# Designing a nanobody against a Campylobacter flavin reductase family protein

Target, a flavin reductase family protein from an unclassified Campylobacter: MIREVELAKAYRMVNTGPTCLISAKFDGIENAMSASWVCALDYDKISVVVDSGAFTRSLIEKSGYFAVSIPCVKQANLVMKLGFVSRHQNATKMQDVRLFYQEGFDAPLVSDCIAWLVCKVLTNKQNQSEFDLFIGKIVGAWADVRAFEDGRWKFDECKEELRSLHYVAGGEFYTLGKRINVKI

Starting nanobody (both chains numbered sequentially): QVQLAESGGGLVQAGGSLRLSCAASGRTDDLEVMGWFRQAPGKERDFVAGISWSGSFIYYADSVKGRFTITRDNYKNTLYLQMDSLKPEDTAVYYCKGGKTMTPGSSDYDVWGQGTLVTVSS

Computed backbone of the complex, before any changes:
Amino acid sequence: MIREVELAKAYRMVNTGPTCLISAKFDGIENAMSASWVCALDYDKISVVVDSGAFTRSLIEKSGYFAVSIPCVKQANLVMKLGFVSRHQNATKMQDVRLFYQEGFDAPLVSDCIAWLVCKVLTNKQNQSEFDLFIGKIVGAWADVRAFEDGRWKFDECKEELRSLHYVAGGEFYTLGKRINVKI
Amino acid sequence: QVQLAESGGGLVQAGGSLRLSCAASGRTDDLEVMGWFRQAPGKERDFVAGISWSGSFIYYADSVKGRFTITRDNYKNTLYLQMDSLKPEDTAVYYCKGGKTMTPGSSDYDVWGQGTLVTVSS
């Protein structure tokens, strides 16, 4: 069950360092790619590295938007596919990837993920050309309430298949361990 | 720097088999994922099969599933593609690709071989 997330709390979705899917649309063309270099930059901003050769990059640059979908354990195969196969080298890459849209947003979201962000690019040509770095302001946020609710991940309370993925290398992922609450 | 060299291409009749090899040399610790792509005359380069370093993650294009088998020998730094039940539409230059995934900001991790021609005659 997908619910809107308060924008002031949305940055928390990426604070745990999950592997993400980055998607965009321009002129009717959609794509998604896997990315591990996604970070909260501020309470309302996300940074992401998108390689200059990535198909998705031109869609981001032309549309001025990117979406961030946070996949879960049952999507590990999809994450590996979207990370290795480029639409430049496989015209049917997206054929079996289900996308959906939220009202008022023209950025595609990847179905069956556990959380989503839509970001408006804050254009900076030097960051983009020198570091492949895109910064976006969060303009929409949603989550599956089984996994994320009230600004908090609930991984202790949901099925293991709904936990986020944390990529290392070579097809290796971790899931997060138990939550620790530090008393003030 | 990593270099990739394909071998094993050739002429084969429909229904036949070939085994392609891709030898990796240099800094092979950057070869997190490897795979095979092919380019038929007049067409775009297309994905055939991929395999992660651990071997836990293997993908095939629908057009080759059940006929082709990708394997990887990390001791020899060699990627293989066993191609069985070959069809004329499998005719292409086959390329080995290696690199990283999850969007590193460097093109240095995407390495391509020179290609090996496979011709399947009817």

All structures and binding outcomes described here were computed, not measured.

## Round 1: S52→H

The binder's S52, in CDR2, made only glancing contact with the target's M80, G170 and G171. With histidine there, the design ranked far worse and could not be placed reliably on the target. The ring was probably too bulky for the space beside the glycine loop.

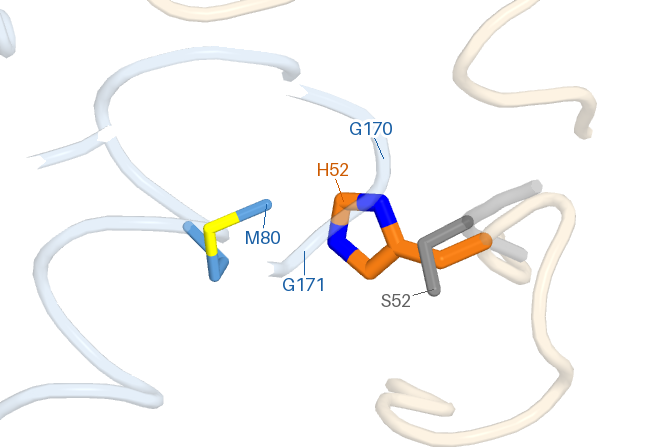
S52→H near target M80, G170 and G171, with the old side chain gray, the new one orange and target residues blue. In every panel, a dashed line is a polar contact in that particular model; the text follows the consensus of the predictions, so the two can differ.

## Round 2: S52→A

Alanine replaced the same lightly engaged serine, and the ranking hardly moved. A52 grazed the same target residues, suggesting that small size mattered more than the hydroxyl. The starting design remained the parent.

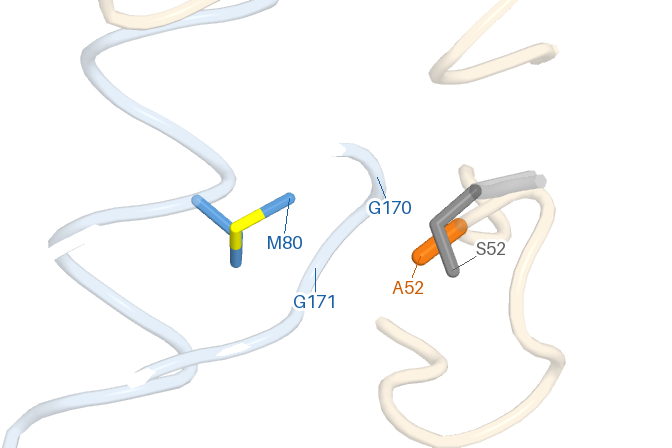
S52→A with target M80, G170 and G171.

## Round 3: G35→L + G105→E

Binder G35, in CDR1, had just brushed target F84, as G105 in CDR3 had target D51. The calculation was indifferent to the pair, which was not kept. L35 leaned against F84, but the binder's F37 and K97 lost their packing there, so one contact may simply have displaced others. E105 found no lasting partner.

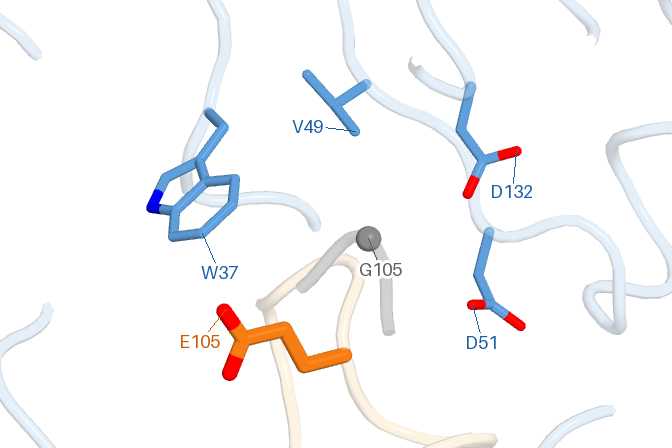
G105→E with target W37, V49, D51 and D132.

## Round 4: T103→W + P104→L + S106→L

In CDR3, T103 had rested on target A35 and P104 on W37, while S106 skimmed D51. The triple mutant ranked worse and gave no trustworthy model of the complex. So much hydrophobic bulk may have crowded the loop, though no single mutation could be blamed.

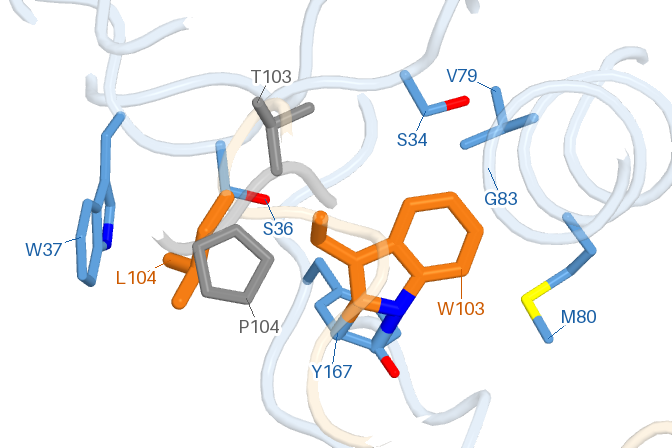
T103→W + P104→L with target S34, S36, W37, V79, M80, G83 and Y167.

## Round 5: M102→F + P104→K + G105→S

Binder M102 had sat among the target's S34, V79, M80 and Y167, its main chain hydrogen-bonded to that of S36. P104 lay on W37 and G105 near D51.

Predicted binding was essentially unchanged, and the parent stood. F102 met the same residues plus T19 but lacked the S36 bond. K104 lay along W37, V49 and D51 and formed a salt bridge with D132, while S105 added little. Gains and losses may have cancelled.

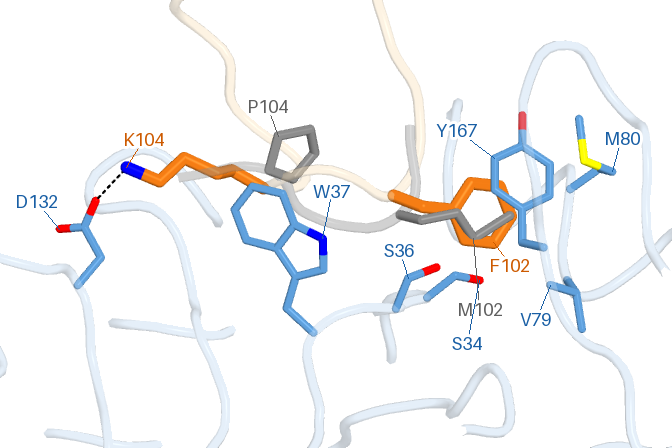
M102→F + P104→K with target S34, S36, W37, V79, M80, D132 and Y167.

## Round 6: P104→G + S106→R

These mutations removed the binder proline lying on target W37 and the serine at the edge of D51. Together they were predicted to strengthen binding, and the design became the parent.

G104 made a main-chain hydrogen bond with D51, plausibly helped by glycine's flexibility and by the amide hydrogen that proline lacks. R106 took over the contact with W37 and formed a salt bridge with D51. Arginine suits an aromatic ring beside a carboxylate, but the two mutations were not tested separately.

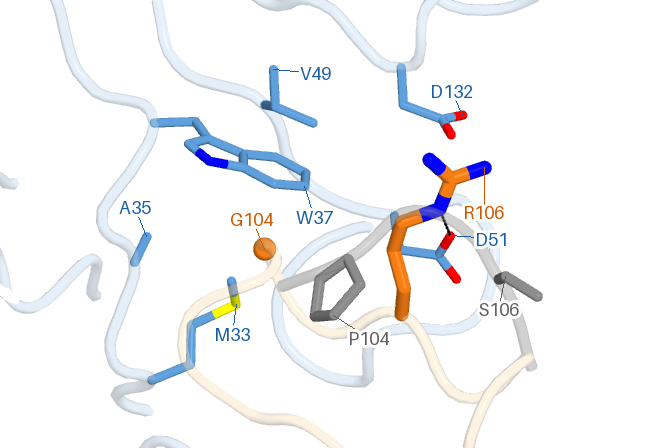
P104→G + S106→R with target M33, A35, W37, V49, D51 and D132, the old binder superposed on the new pose.

## Round 7: E32→L

The binder's E32, in CDR1, had hydrogen-bonded to target Y167 and lain against A169 and G170. Leucine was strongly disfavored by the calculation. It scarcely reached A169 and G170, and CDR3 also lost the T101 packing on Y167 and the G104 bond to D51. Removing the tyrosine's polar partner probably loosened more than one loop.

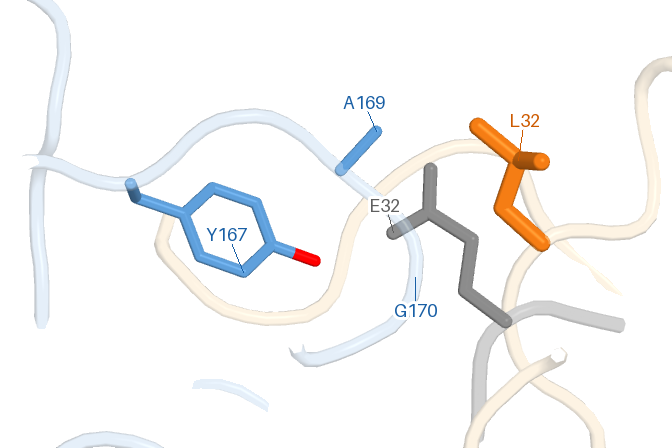
E32→L with target Y167, A169 and G170.

## Round 8: S52→R

Arginine was tried in place of the binder serine bordering target M80, G170 and G171. It was predicted to weaken binding greatly, even though R52 pressed against both glycines and hydrogen-bonded to the G171 backbone. The new contacts did not explain the loss; alongside histidine and alanine, the result suggested a size limit.

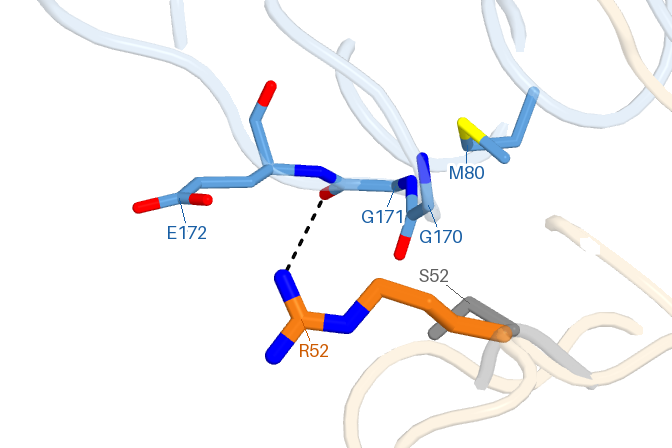
S52→R with target M80, G170, G171 and E172.

## Round 9: T103→N

In the current parent, binder T103 rested against target W37. Asparagine ranked better and was carried forward. N103 touched the same tryptophan, so the contacts offered no explanation. Perhaps a residue without threonine's β-branch fitted the loop's conformation more easily.

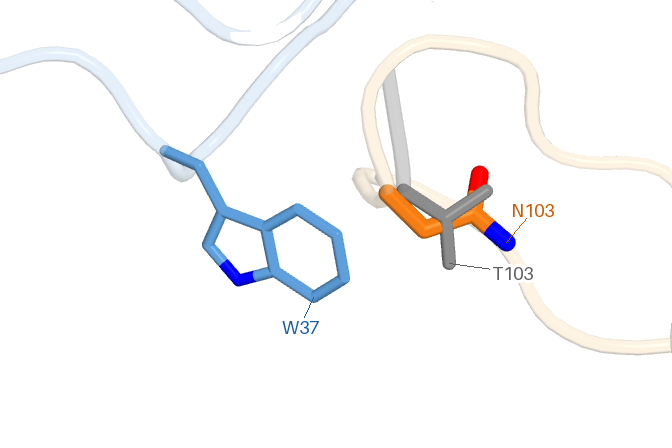
T103→N beside target W37.

## Round 10: E32→V + F57→N + G104→D

Binder E32 had supplied the hydrogen bond to Y167, and G104 the main-chain bond to D51. F57, in CDR2, covered the target's A76, N77, M80, G171 and F173.

This variant was expected to be a much weaker binder, and its placement was uncertain. Each mutation was a plausible cause: valine removed a polar partner, asparagine gave up a broad aromatic surface, and aspartate brought negative charge toward D51.

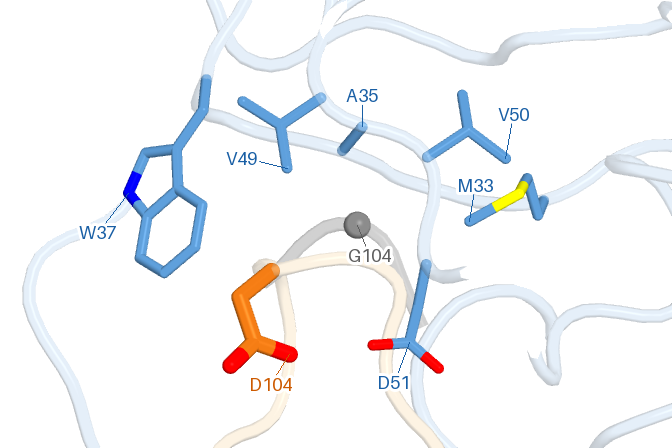
G104→D with target M33, A35, W37, V49, V50 and D51, the variant superposed on the earlier design's pose.

## Round 11: T101→G + M102→L + N103→M

Binder T101 had hydrogen-bonded to the backbone of target G83 and touched Y167. M102 occupied the pocket between S34, V79, M80 and Y167, with N103 against W37.

The combination was predicted to destabilize the complex. G101 made no persistent contact, and L102 shifted to M80, F84 and Y167. M103 took over the S36 main-chain bond and much of the pocket. The loop appeared to have slipped by a residue, possibly for want of the threonine.

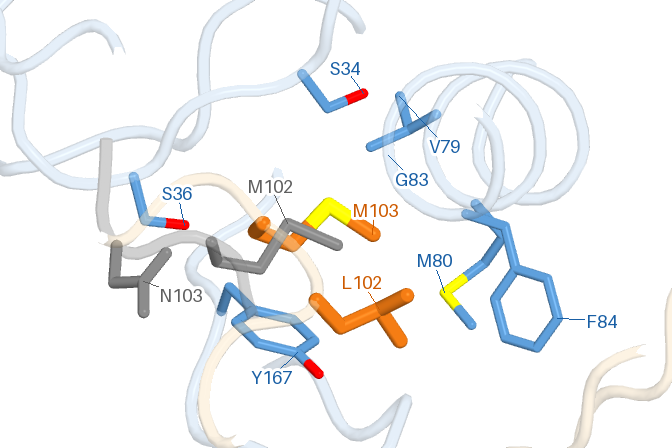
M102→L + N103→M with target S34, S36, V79, M80, G83, F84 and Y167, the old binder superposed on the new pose.

## Round 12: M102→L

Here the binder's pocket methionine, bonded through its main chain to target S36, was changed alone. The design ranked worse. L102 retained S34, V79 and Y167, reached F173 and added hydrogen bonding to S36, but it left M80, and binder T101 came off Y167. In this parent, branched leucine may have fitted less comfortably than flexible methionine.

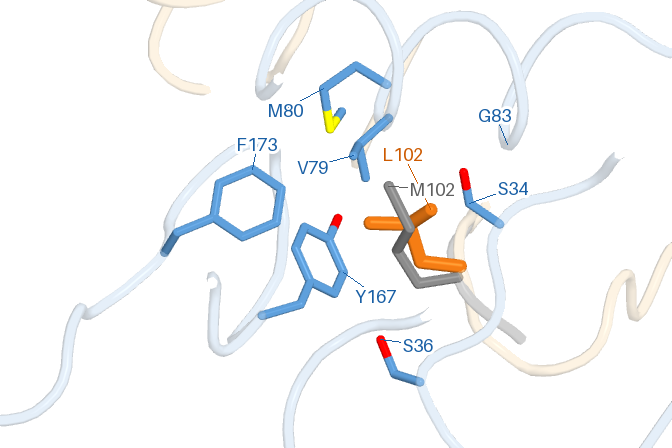
M102→L with target S34, S36, V79, M80, G83, Y167 and F173.

## Round 13: F57→I + M102→L + G105→P

Binder F57 had spanned the target surface from A76 and M80 to F173, M102 had filled the pocket, and G105 had lightly touched M33, A54 and D51. The calculation disfavored this set heavily.

I57 lost A76, and L102 sat as in round 12. P105 met V49, V50 and D51, but binder G104 lost its bond to D51 and R106 came away from W37. Proline may have distorted the loop, although its effect was not isolated.

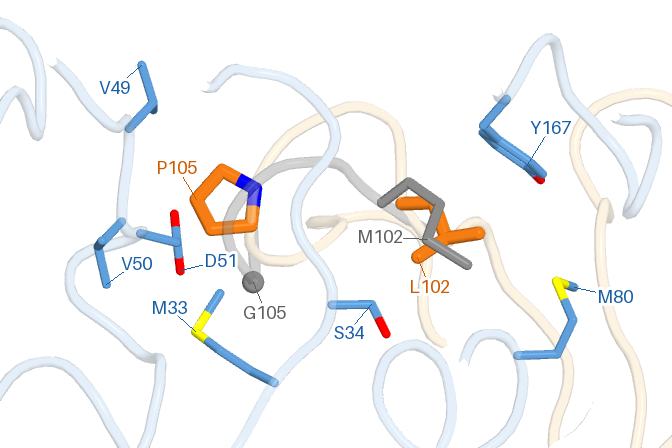
M102→L + G105→P with target M33, S34, V49, V50, D51, M80 and Y167.

## Round 14: V33→N + M102→L

The binder's V33, in CDR1, had leaned on target F84, while M102 sat in the pocket by M80 and Y167. Weaker binding was predicted for the pair. N33 still touched F84 but made no hydrogen bond, probably a poor exchange for valine. L102 contacted V79, M80, G83, Y167 and F173, while binder T101 lost Y167 and R106 lost a bond to the target's F131 backbone.

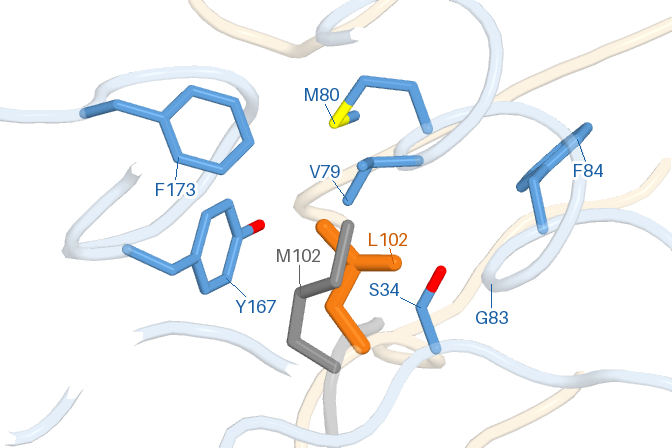
M102→L with target S34, V79, M80, G83, F84, Y167 and F173.

## Round 15: V33→N + K100→L + M102→L

The previous pair, replacing the binder's valine on F84 and its pocket methionine, was joined by a mutation at K100, a CDR3 residue with no stable target contact. This design ranked far better and became the parent.

L100 settled against target F84, as did binder F57, while F37 left it. N33 now touched G170 and hydrogen-bonded to Y167, a bond that E32 gave up. L102 contacted S34, V79, M80, G83, Y167 and F173.

Only K100→L distinguished this design from round 14, so it made the difference in this background. Leucine against the aromatic ring probably helped seat the neighboring residues. Whether it needed the other two mutations was not tested.

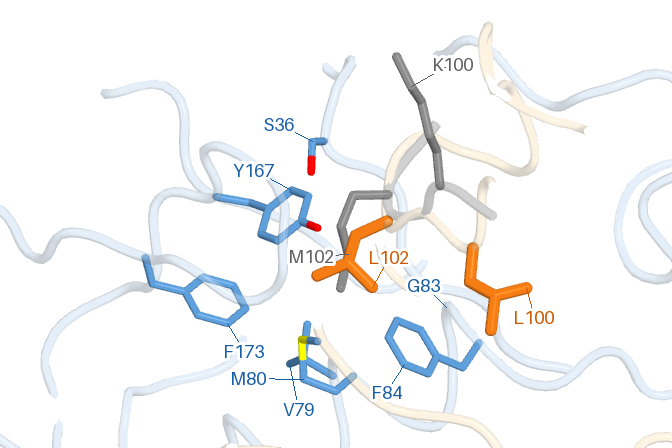
K100→L + M102→L with target S36, V79, M80, G83, F84, Y167 and F173.

## Round 16: L102→M + N103→G

Binder L102 had lined the pocket from S34 to F173, with N103 on target W37. Restoring methionine alongside a glycine was predicted to weaken binding. M102 lacked the M80, G83 and F173 contacts, and G103 only skimmed S36 and W37. Either loss could have been responsible, so this did not establish that leucine had become the better pocket residue.

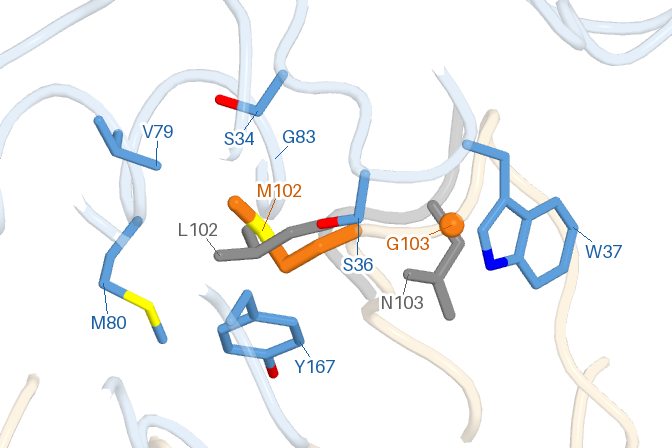
L102→M + N103→G with target S34, S36, W37, V79, M80, G83 and Y167.

## Round 17: N33→L + N103→Y

Binder N33 had touched target F84 and G170 and hydrogen-bonded to Y167, while N103 lay on W37. The double mutant ranked far worse.

L33 added contact with M80 but could not make the hydrogen bond. Y103 spread over S36, W37 and Y167 and bonded to the V168 backbone, while binder L102 lost V79. Leaving Y167 without its partner, as in round 7, may have been costly, as may the bulk at 103.

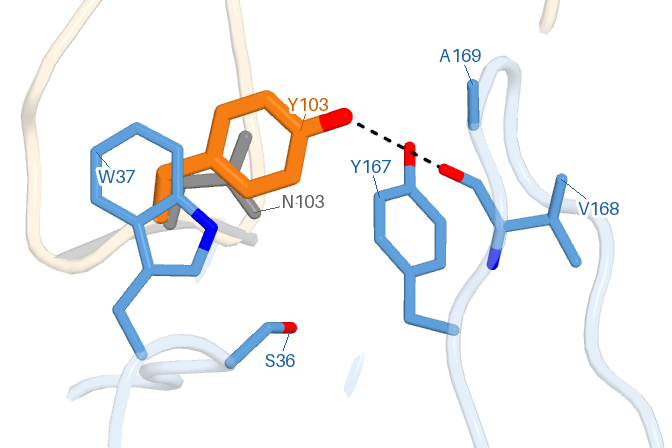
N103→Y with target S36, W37, Y167, V168 and A169.

## The final design

The best design came from round 15 and ranked far better than the start, with a confidently modelled interface. It carried V33→N + K100→L + M102→L + T103→N + P104→G + S106→R.

Final sequence: QVQLAESGGGLVQAGGSLRLSCAASGRTDDLENMGWFRQAPGKERDFVAGISWSGSFIYYADSVKGRFTITRDNYKNTLYLQMDSLKPEDTAVYYCKGGLTLNGGRSDYDVWGQGTLVTVSS

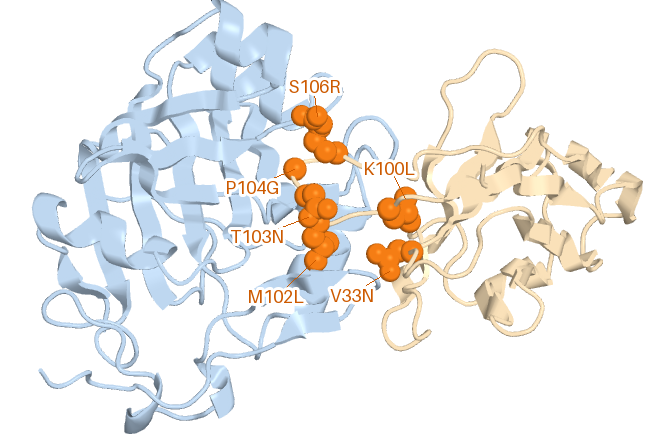
The final complex, target pale blue and binder pale orange, with side chains that differ from the start as orange spheres.

## What this target wants

The predictions favored hydrophobic coverage of the target helix bearing M80 and F84. Binder L100 and F57 lay against F84, with Y59, F47 and F37 extending the interface over K81, V85 and Q89. Position 102 held a hydrophobic side chain between that helix and Y167, with its main chain bonded to S36. Leucine there appeared in a favored design only alongside L100.

The calculation also favored a polar partner for target Y167, first binder E32 and later N33. Further along CDR3, it preferred asparagine at 103 against W37, and glycine at 104 together with arginine at 106. In the final model, G104 made main-chain bonds with target S34 and D51, while R106 lay on W37 and formed salt bridges with D51 and D132.

The clearest things to avoid were large residues at binder position 52 and loss of the Y167 hydrogen bond. Bulky residues at 103, aspartate at 104, proline at 105 and replacements of F57 were also disfavored, though only in combinations. Extra contacts often failed to improve predicted binding, particularly when existing hydrogen bonds were lost along the way.